The binder covered a largely helical surface of a bacterial restriction endonuclease, where leucine, phenylalanine, tyrosine and other bulky side chains lay alongside polar and charged ones. Structures and outcomes alike were computed rather than measured, each effect reflecting how a model rated the predicted interface.

Target sequence: MSMKLAYTYEDHHSAGAEWDRRDLKEWLTDVFEAPAVKIAPRCTPDVRKHVETEFLKEGWALNVNLDQAHGLSVFAMQDDLAFQLQTGNMSRAPYDLLKLQYLFQSQKIEAAGIALPTREAAKIIGDNIANAERVIKELELFDRVITVPILVVAFE

Starting binder sequence: QTLMELYEKFEKKFNKILDKNNGDEDPGDEEYERLLRRLFRAFQRLMRGDGDDDDDDDFDFDDDDDDR

The two are predicted to dock like this:
């Protein structure tokens, strides 16, 4: 199946407005509406290569090391935004949320995004693959811990 | 303690939950959620600068035979 957005973005703490006022939300939609990218078993490298290419073309810095003392890195940064692409193990998704919150509390970013497959797409990709529905539930549960605005991108 | 070191302390227990659920299903909501709550609480203490966090008693590894 060709990669596309699964549903309307999920806004954590009004993140959609932060992406809109920077004129990046429509561009981000186009990144994840990518007919040439197929969601299939072990497709993670293809997804990552596509997203890296599109983010680089839009001027994002990729694989940014944020704090060498903490060993923190994030998929991409531009200005006061950070973006994380998670197509790996679901045990990594809580760490992604904490990274983004750490950056927010350290005044390095004002908003963020995270992209993950839907639960169904994650099952196609592999075992124990992180999914957007779980992250959305976790953001709801920890609404007062994770206060950084986060736009959740679910692709399938 | 760094954020990465904090996460690594919890990673073993997350993976144990995932392995118990046979790797291809959502983990048990209550057990996984409890571990998440403890991780996020430890994160909040880290960000406040409380230094050595004594909340390890909430994650007593001697109880890793899956009781509460």
């Amino acid at each position: 199946m060709s990669m596309k957005l699964a549903y309307t973005y999920e806004d954590h703490h009004s993140a959609g407005a932060e992406w809109d006022r920077r004129d990046l939300k429509e561009w981000l939609t186009d990144v994840f509406e990518a007919p040439a990218v197929k969601i299939a078993p072990r497709c993670t490298p293809d997804v990552r290569k596509h997203v890296e290419t599109e983010f680089l073309k839009e001027g994002w810095a990729l694989n940014v090391n944020l704090d060498q003392a903490h060993g923190l890195s994030v998929f991409a940064m531009q200005d006061d935004l950070a973006f994380q692409l998670q197509t790996g193990n679901m045990s990594r998704a809580p760490y992604d949320l904490l990274k983004l919150q750490y950056l927010f509390q350290s005044q390095k970013i004002e908003a963020a995004g995270i992209a993950l497959p839907t639960r169904e797409a994650a099952k196609i990709i592999g075992d124990n693959i992180a999914n957007a529905e779980r992250v959305i539930k976790e953001l709801e549960l920890f609404d007062r811990v994770i206060t950084v605005p986060i736009l959740v991108v679910a692709f399938e | 303690q760094t954020l990465m070191e904090l996460y690594e302390k919890f990673e073993k227990k997350f993976n144990k939950i995932l392995d118990k659920n046979n790797g291809d299903e959502d983990p048990g909501d209550e057990e996984y959620e409890r571990l998440l709550r403890r991780l996020f609480r430890a994160f909040q203490r880290l960000m406040r600068g409380d230094g050595d966090d004594d909340d390890d008693d909430d994650f007593d590894f001697d109880d890793d035979d899956d009781d509460r």

The 68-residue minibinder engaged this surface mainly through two helices. Its first helix ran past target residues L72, S91 and Y95, while its second extended from target R134, across F142 and L98, to Y102. Each trial altered the running best, which was initially the starting design. All edits refer to binder positions.

## Trial 1: F43V

With F43V, in the second helix, the binder was predicted to bind far more weakly. The phenylalanine had rested against target L98, Q101 and Y102, whereas the variant could not be placed reliably on the target. Valine is short and a poor helix former, so it probably could not fill the space left by the ring.

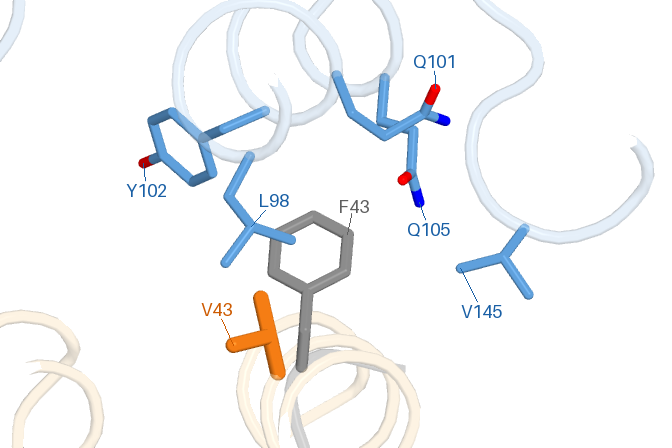
The F43V edit, with the old side chain in gray, the new one in orange, and target L98, Q101, Y102, Q105 and V145 in blue. Each close-up shows one of several predicted models, with close polar atoms joined by dashes; the discussion ignores those that don't recur across predictions.

## Trial 2: F43L and Q44V

The neighbouring edits F43L and Q44V together ranked far worse. Binder Q44 had touched target V145, next to the patch covered by binder F43, and the model found no dependable arrangement once both were replaced. Leucine may be an inadequate substitute for an aromatic ring here, but its effect could not be separated from that of the valine.

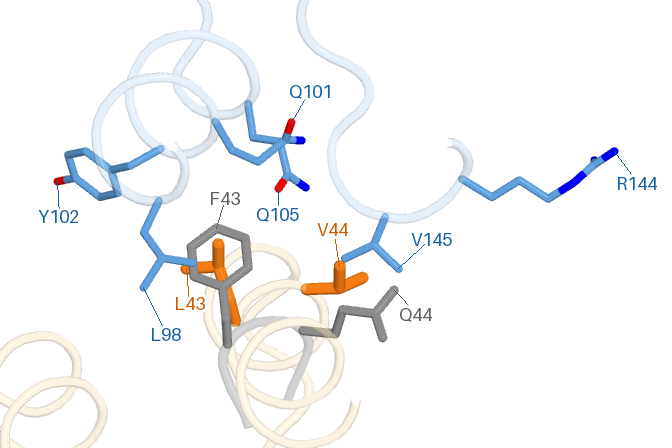
F43L and Q44V beside target L98, Q101, Y102, Q105, R144 and V145.

## Trial 3: Y7F and L36S

Predicted affinity decreased sharply when Y7F in the first helix was combined with L36S in the second. Binder Y7 had hydrogen-bonded to the backbone of target S91 and lain against R92 and Y95, while binder L36 had sat among target P94, E138 and F142. The variant's placement was uncertain. Losing the tyrosine hydroxyl, exchanging a hydrophobic leucine for a small polar serine, or both could have been responsible.

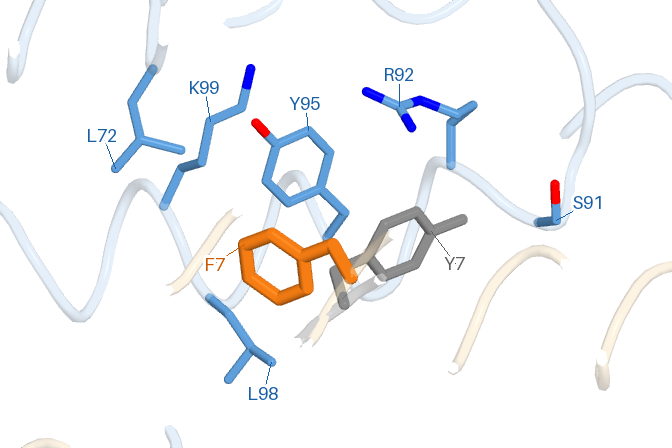
Y7F among target residues including S91, R92 and Y95.

## Trial 4: F43R

F43R made the design much less likely to bind, by the model. No well-defined complex emerged to replace the ring's contacts with target L98, Q101 and Y102. Arginine has ample length, but its flexible, charged side chain presumably suited this mostly nonpolar patch poorly. Taken with the valine result, this suggested a need for both bulk and hydrophobicity.

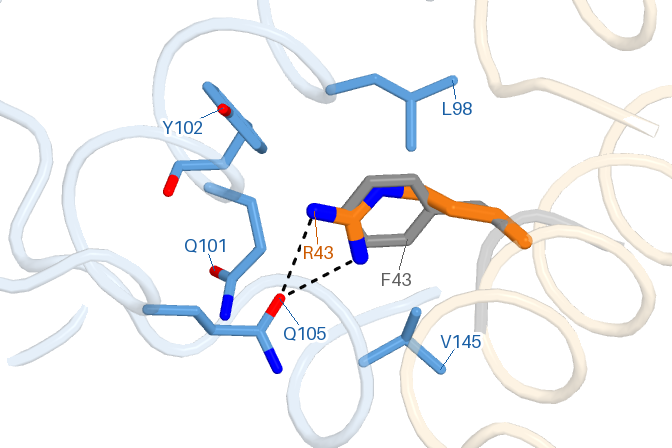
F43R facing target L98, Q101, Y102, Q105 and V145.

## Trial 5: D29P and F40L

A design carrying D29P and F40L, both in the second helix, came out far behind in the prediction. Proline removed the salt bridge from binder D29 to target K137. Leucine at position 40 still met target F142 and V145 but no longer reached L98. Binder R37 also left target F142, and a new hydrogen bond from binder E11 to target S91 did not compensate. Either edit could have done the damage, the leucine by covering less surface or the proline by removing a charge and straining the helix.

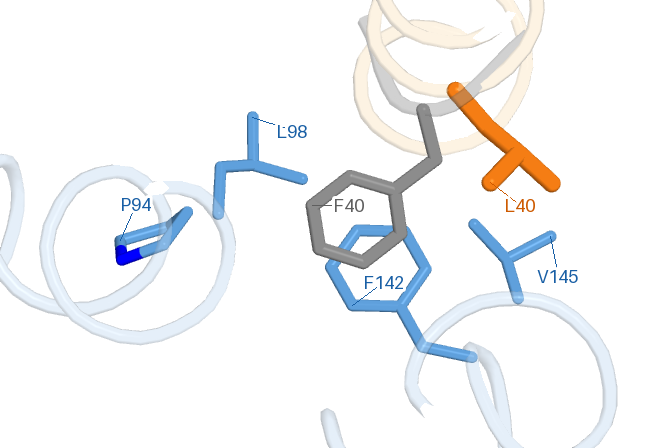
F40L with target P94, L98, F142 and V145.

## Trial 6: M4Q

M4Q, in the first helix, left predicted affinity essentially unchanged and was not kept. The methionine had only grazed target H70, G71 and Y95, and the glutamine settled against H70. This position apparently lay at the rim, where a polar side chain served equally well.

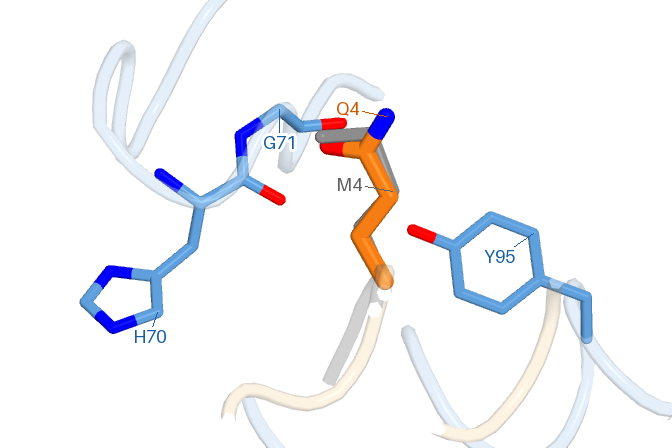
M4Q near target H70, G71 and Y95.

## Trial 7: G51D

The loop edit G51D ranked about level with the running best and was set aside. Neither glycine nor aspartate made lasting contact with the target. Binder F40 picked up a contact with target I146, to no evident benefit.

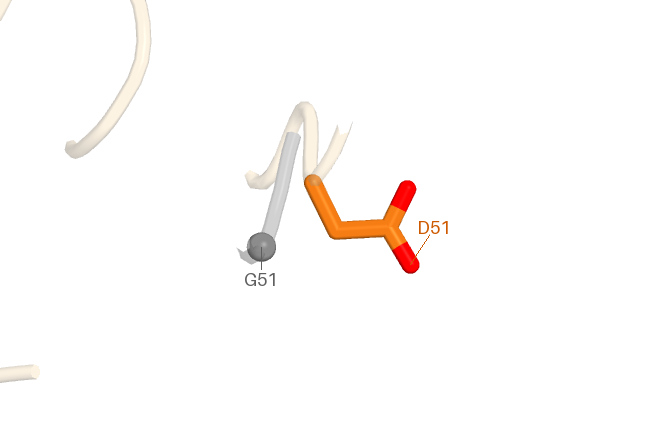
G51D, with no target residue near enough to be drawn.

## Trial 8: L3H

After L3H, near the start of the first helix, the binder was expected to bind much more weakly. The leucine had nestled among target L72, Y95, L98 and Y102, of which histidine retained only Y102. A polar ring probably fitted this hydrophobic cluster badly, and an added contact between binder F40 and target I146 did not offset the loss.

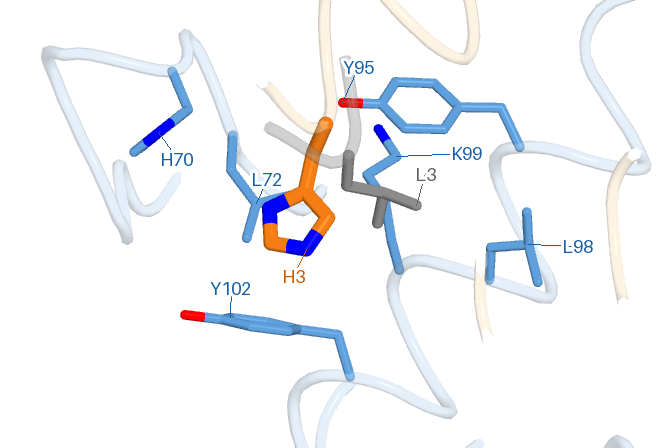
L3H among target residues including L72, Y95, L98 and Y102.

## Trial 9: L39Y

L39Y, in the second helix, increased predicted affinity and became the running best. Leucine had reached only target L98, whereas tyrosine spanned both P94 and L98. Nearby, binder F40 gained target P94, binder F10 met target S91, and the hydrogen bond from binder Y7 shifted from the backbone of S91 to its side chain. The larger ring plausibly covered more nonpolar surface and helped its neighbours settle.

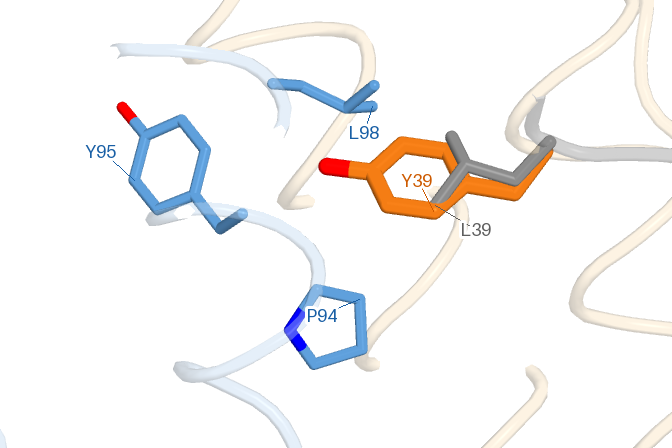
L39Y against target P94, Y95 and L98.

## Trial 10: G28F and D53E

Added to the L39Y design, G28F in the second helix and D53E in a loop came out ahead in the prediction, and both were carried forward. Where glycine had offered no stable contact, phenylalanine lay against target M90, while position 53 stayed off the interface. Binder D29 also formed a salt bridge with target R134, and binder E33 regained target L141. Aromatic rings pair well with methionine, making G28F the likelier contributor, although neither edit was tested alone.

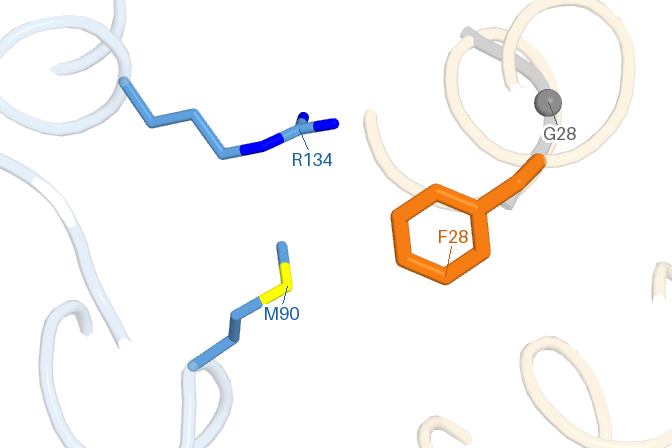
G28F beside target M90 and R134.

## Trial 11: Y7G

Y7G ranked worse than the new running best. The tyrosine had hydrogen-bonded to target S91 and pressed against S91, R92 and Y95, but glycine merely brushed Y95. New contacts from binder E11 to target S91, and from binder Y32 to target R134 and E138, did not make up the difference. The missing side chain was the probable cause, perhaps compounded by glycine's tendency to loosen helices.

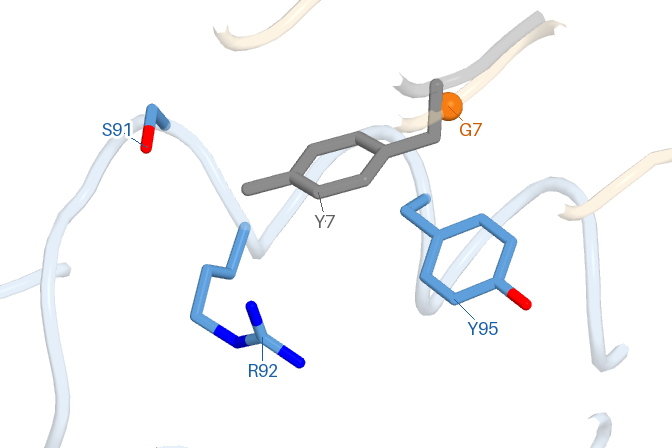
Y7G opposite target S91, R92 and Y95.

## Trial 12: M4Q

Tried on the updated running best, M4Q again made little difference to predicted binding and was not adopted. Methionine had by now come to rest on target G71, while glutamine only skimmed H70, G71 and Y95. The agreement between backgrounds supported a peripheral role for this position.

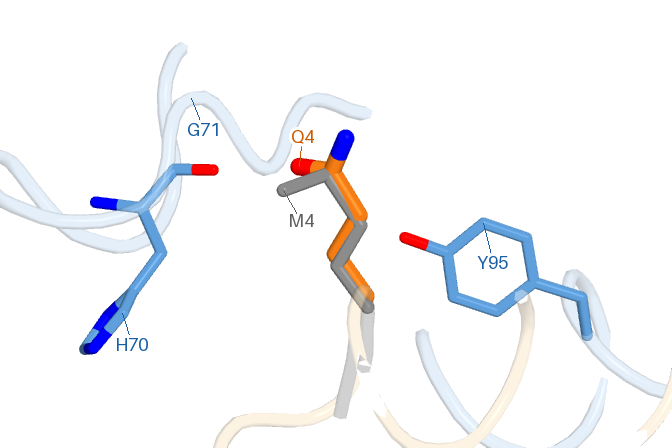
M4Q alongside target H70, G71 and Y95.

## Trial 13: L3Y

L3Y brought a large decrease in predicted affinity. In the running best, the leucine touched target L72 and Y102, whereas tyrosine met H70 and L72. Distant contacts changed too. Binder F28 moved from target M90 to K137 and E138, binder Y32 met target R134, and the salt bridges from binder E25 and D29 to target R119 and R134, respectively, disappeared. The bulky ring may have displaced the binder. Like the histidine result, this suggested a site better shaped for a compact aliphatic side chain.

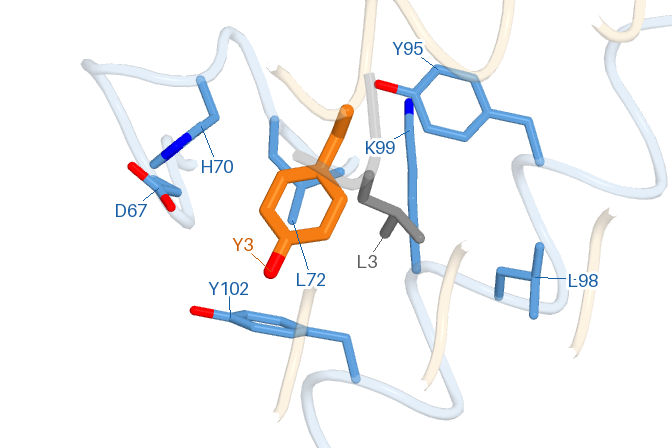
L3Y among target residues including H70, L72 and Y102.

## Trial 14: D29E and Q44E

The pair D29E and Q44E was about as likely to bind, by the model, as the running best, which stayed in place. Glutamate at position 29 preserved the salt bridge to target R134, and glutamate at 44 still touched target V145. Binder Y32 gained target M90, while binder E25 lost its pairing with target R119. Each new side chain seemed able to do its predecessor's job.

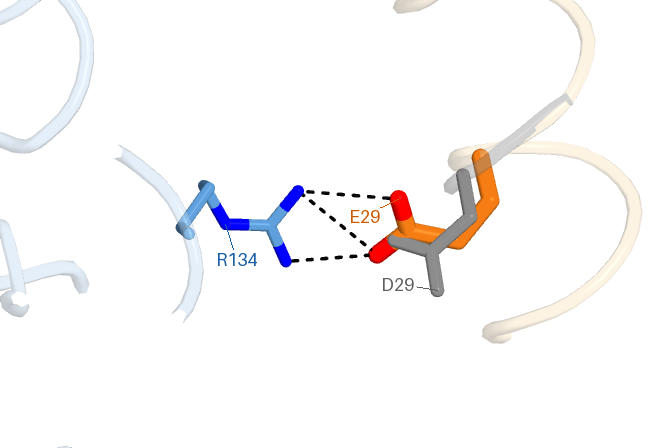
D29E next to target R134.

## Trial 15: D26E

Predicted affinity held steady with D26E, early in the second helix, and the edit was dropped. Although binder D26 had paired with target R134 in the starting design, it had no persistent partner in the running best. The longer glutamate found none either.

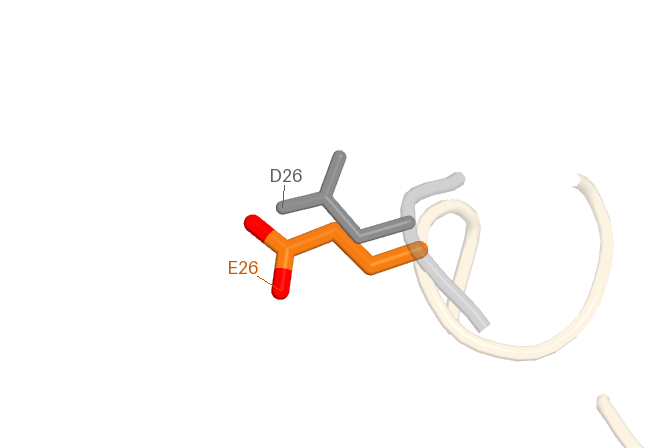
D26E, with no target residue within drawing distance.

## Trial 16: D63S

D63S, in the third helix, ranked much the same as the running best and was not retained. Neither residue engaged the target steadily, so removing a charge from this acidic tail presumably mattered little to the interface.

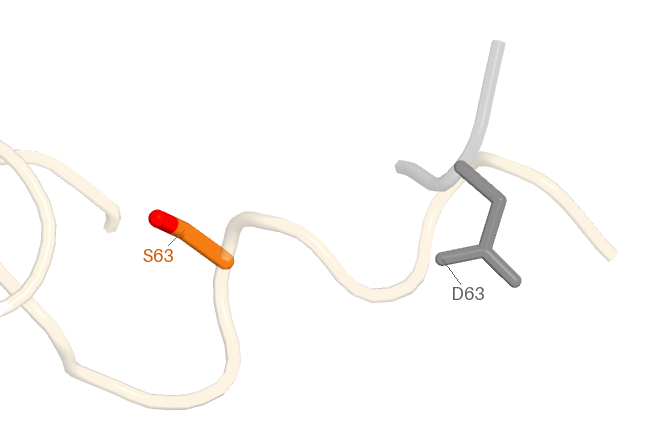
D63S, with the old binder laid onto the new pose and no target residue close enough to show.

## Trial 17: D29E

On its own, D29E came out even in the prediction, leaving the running best unchanged. The salt bridge to target R134 survived, and again binder Y32 gained target M90 as binder E25 parted from target R119. Either acidic side chain appeared adequate opposite the flexible arginine.

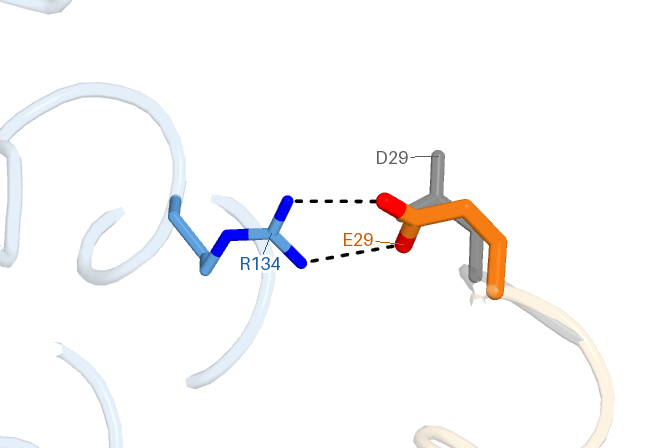
D29E shown with target R134.

## The best design and what the predictions favored

The best design overall arose in trial 10 and carried L39Y, G28F and D53E. It was predicted to bind far more tightly than the starting design, with a confidently modelled interface.

Final binder sequence: QTLMELYEKFEKKFNKILDKNNGDEDPFDEEYERLLRRYFRAFQRLMRGDGDEDDDDDFDFDDDDDDR

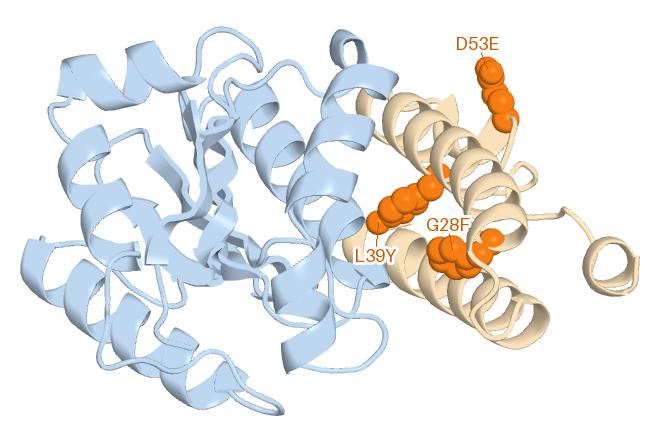
The whole final complex, with the target in pale blue, the binder in pale orange, and the side chains that differ from the start as orange spheres.

The predictions favored a broad hydrophobic face laid over target P94, L98, Y102 and F142. Single edits gave the clearest evidence for the binder positions that carried the interface. They supported a compact leucine at 3 against target L72 and Y102, a tyrosine at 7 packing and hydrogen-bonding at target S91, a tyrosine at 39 across target P94 and L98, and a phenylalanine at 43 against target L98 and Y102. Paired edits suggested, less firmly, keeping binder L36 and F40 and placing a phenylalanine at 28 against target M90. Either aspartate or glutamate served at binder position 29, opposite target R134, and the edits tried at binder positions 4, 26, 51 and 63 were neutral.

The predictions disfavored a small or charged residue at binder position 43, histidine or tyrosine at 3, and glycine at 7. Serine at 36, leucine at 40 and proline at 29 also warranted caution, although each fared poorly only in company with another edit and was never tried alone.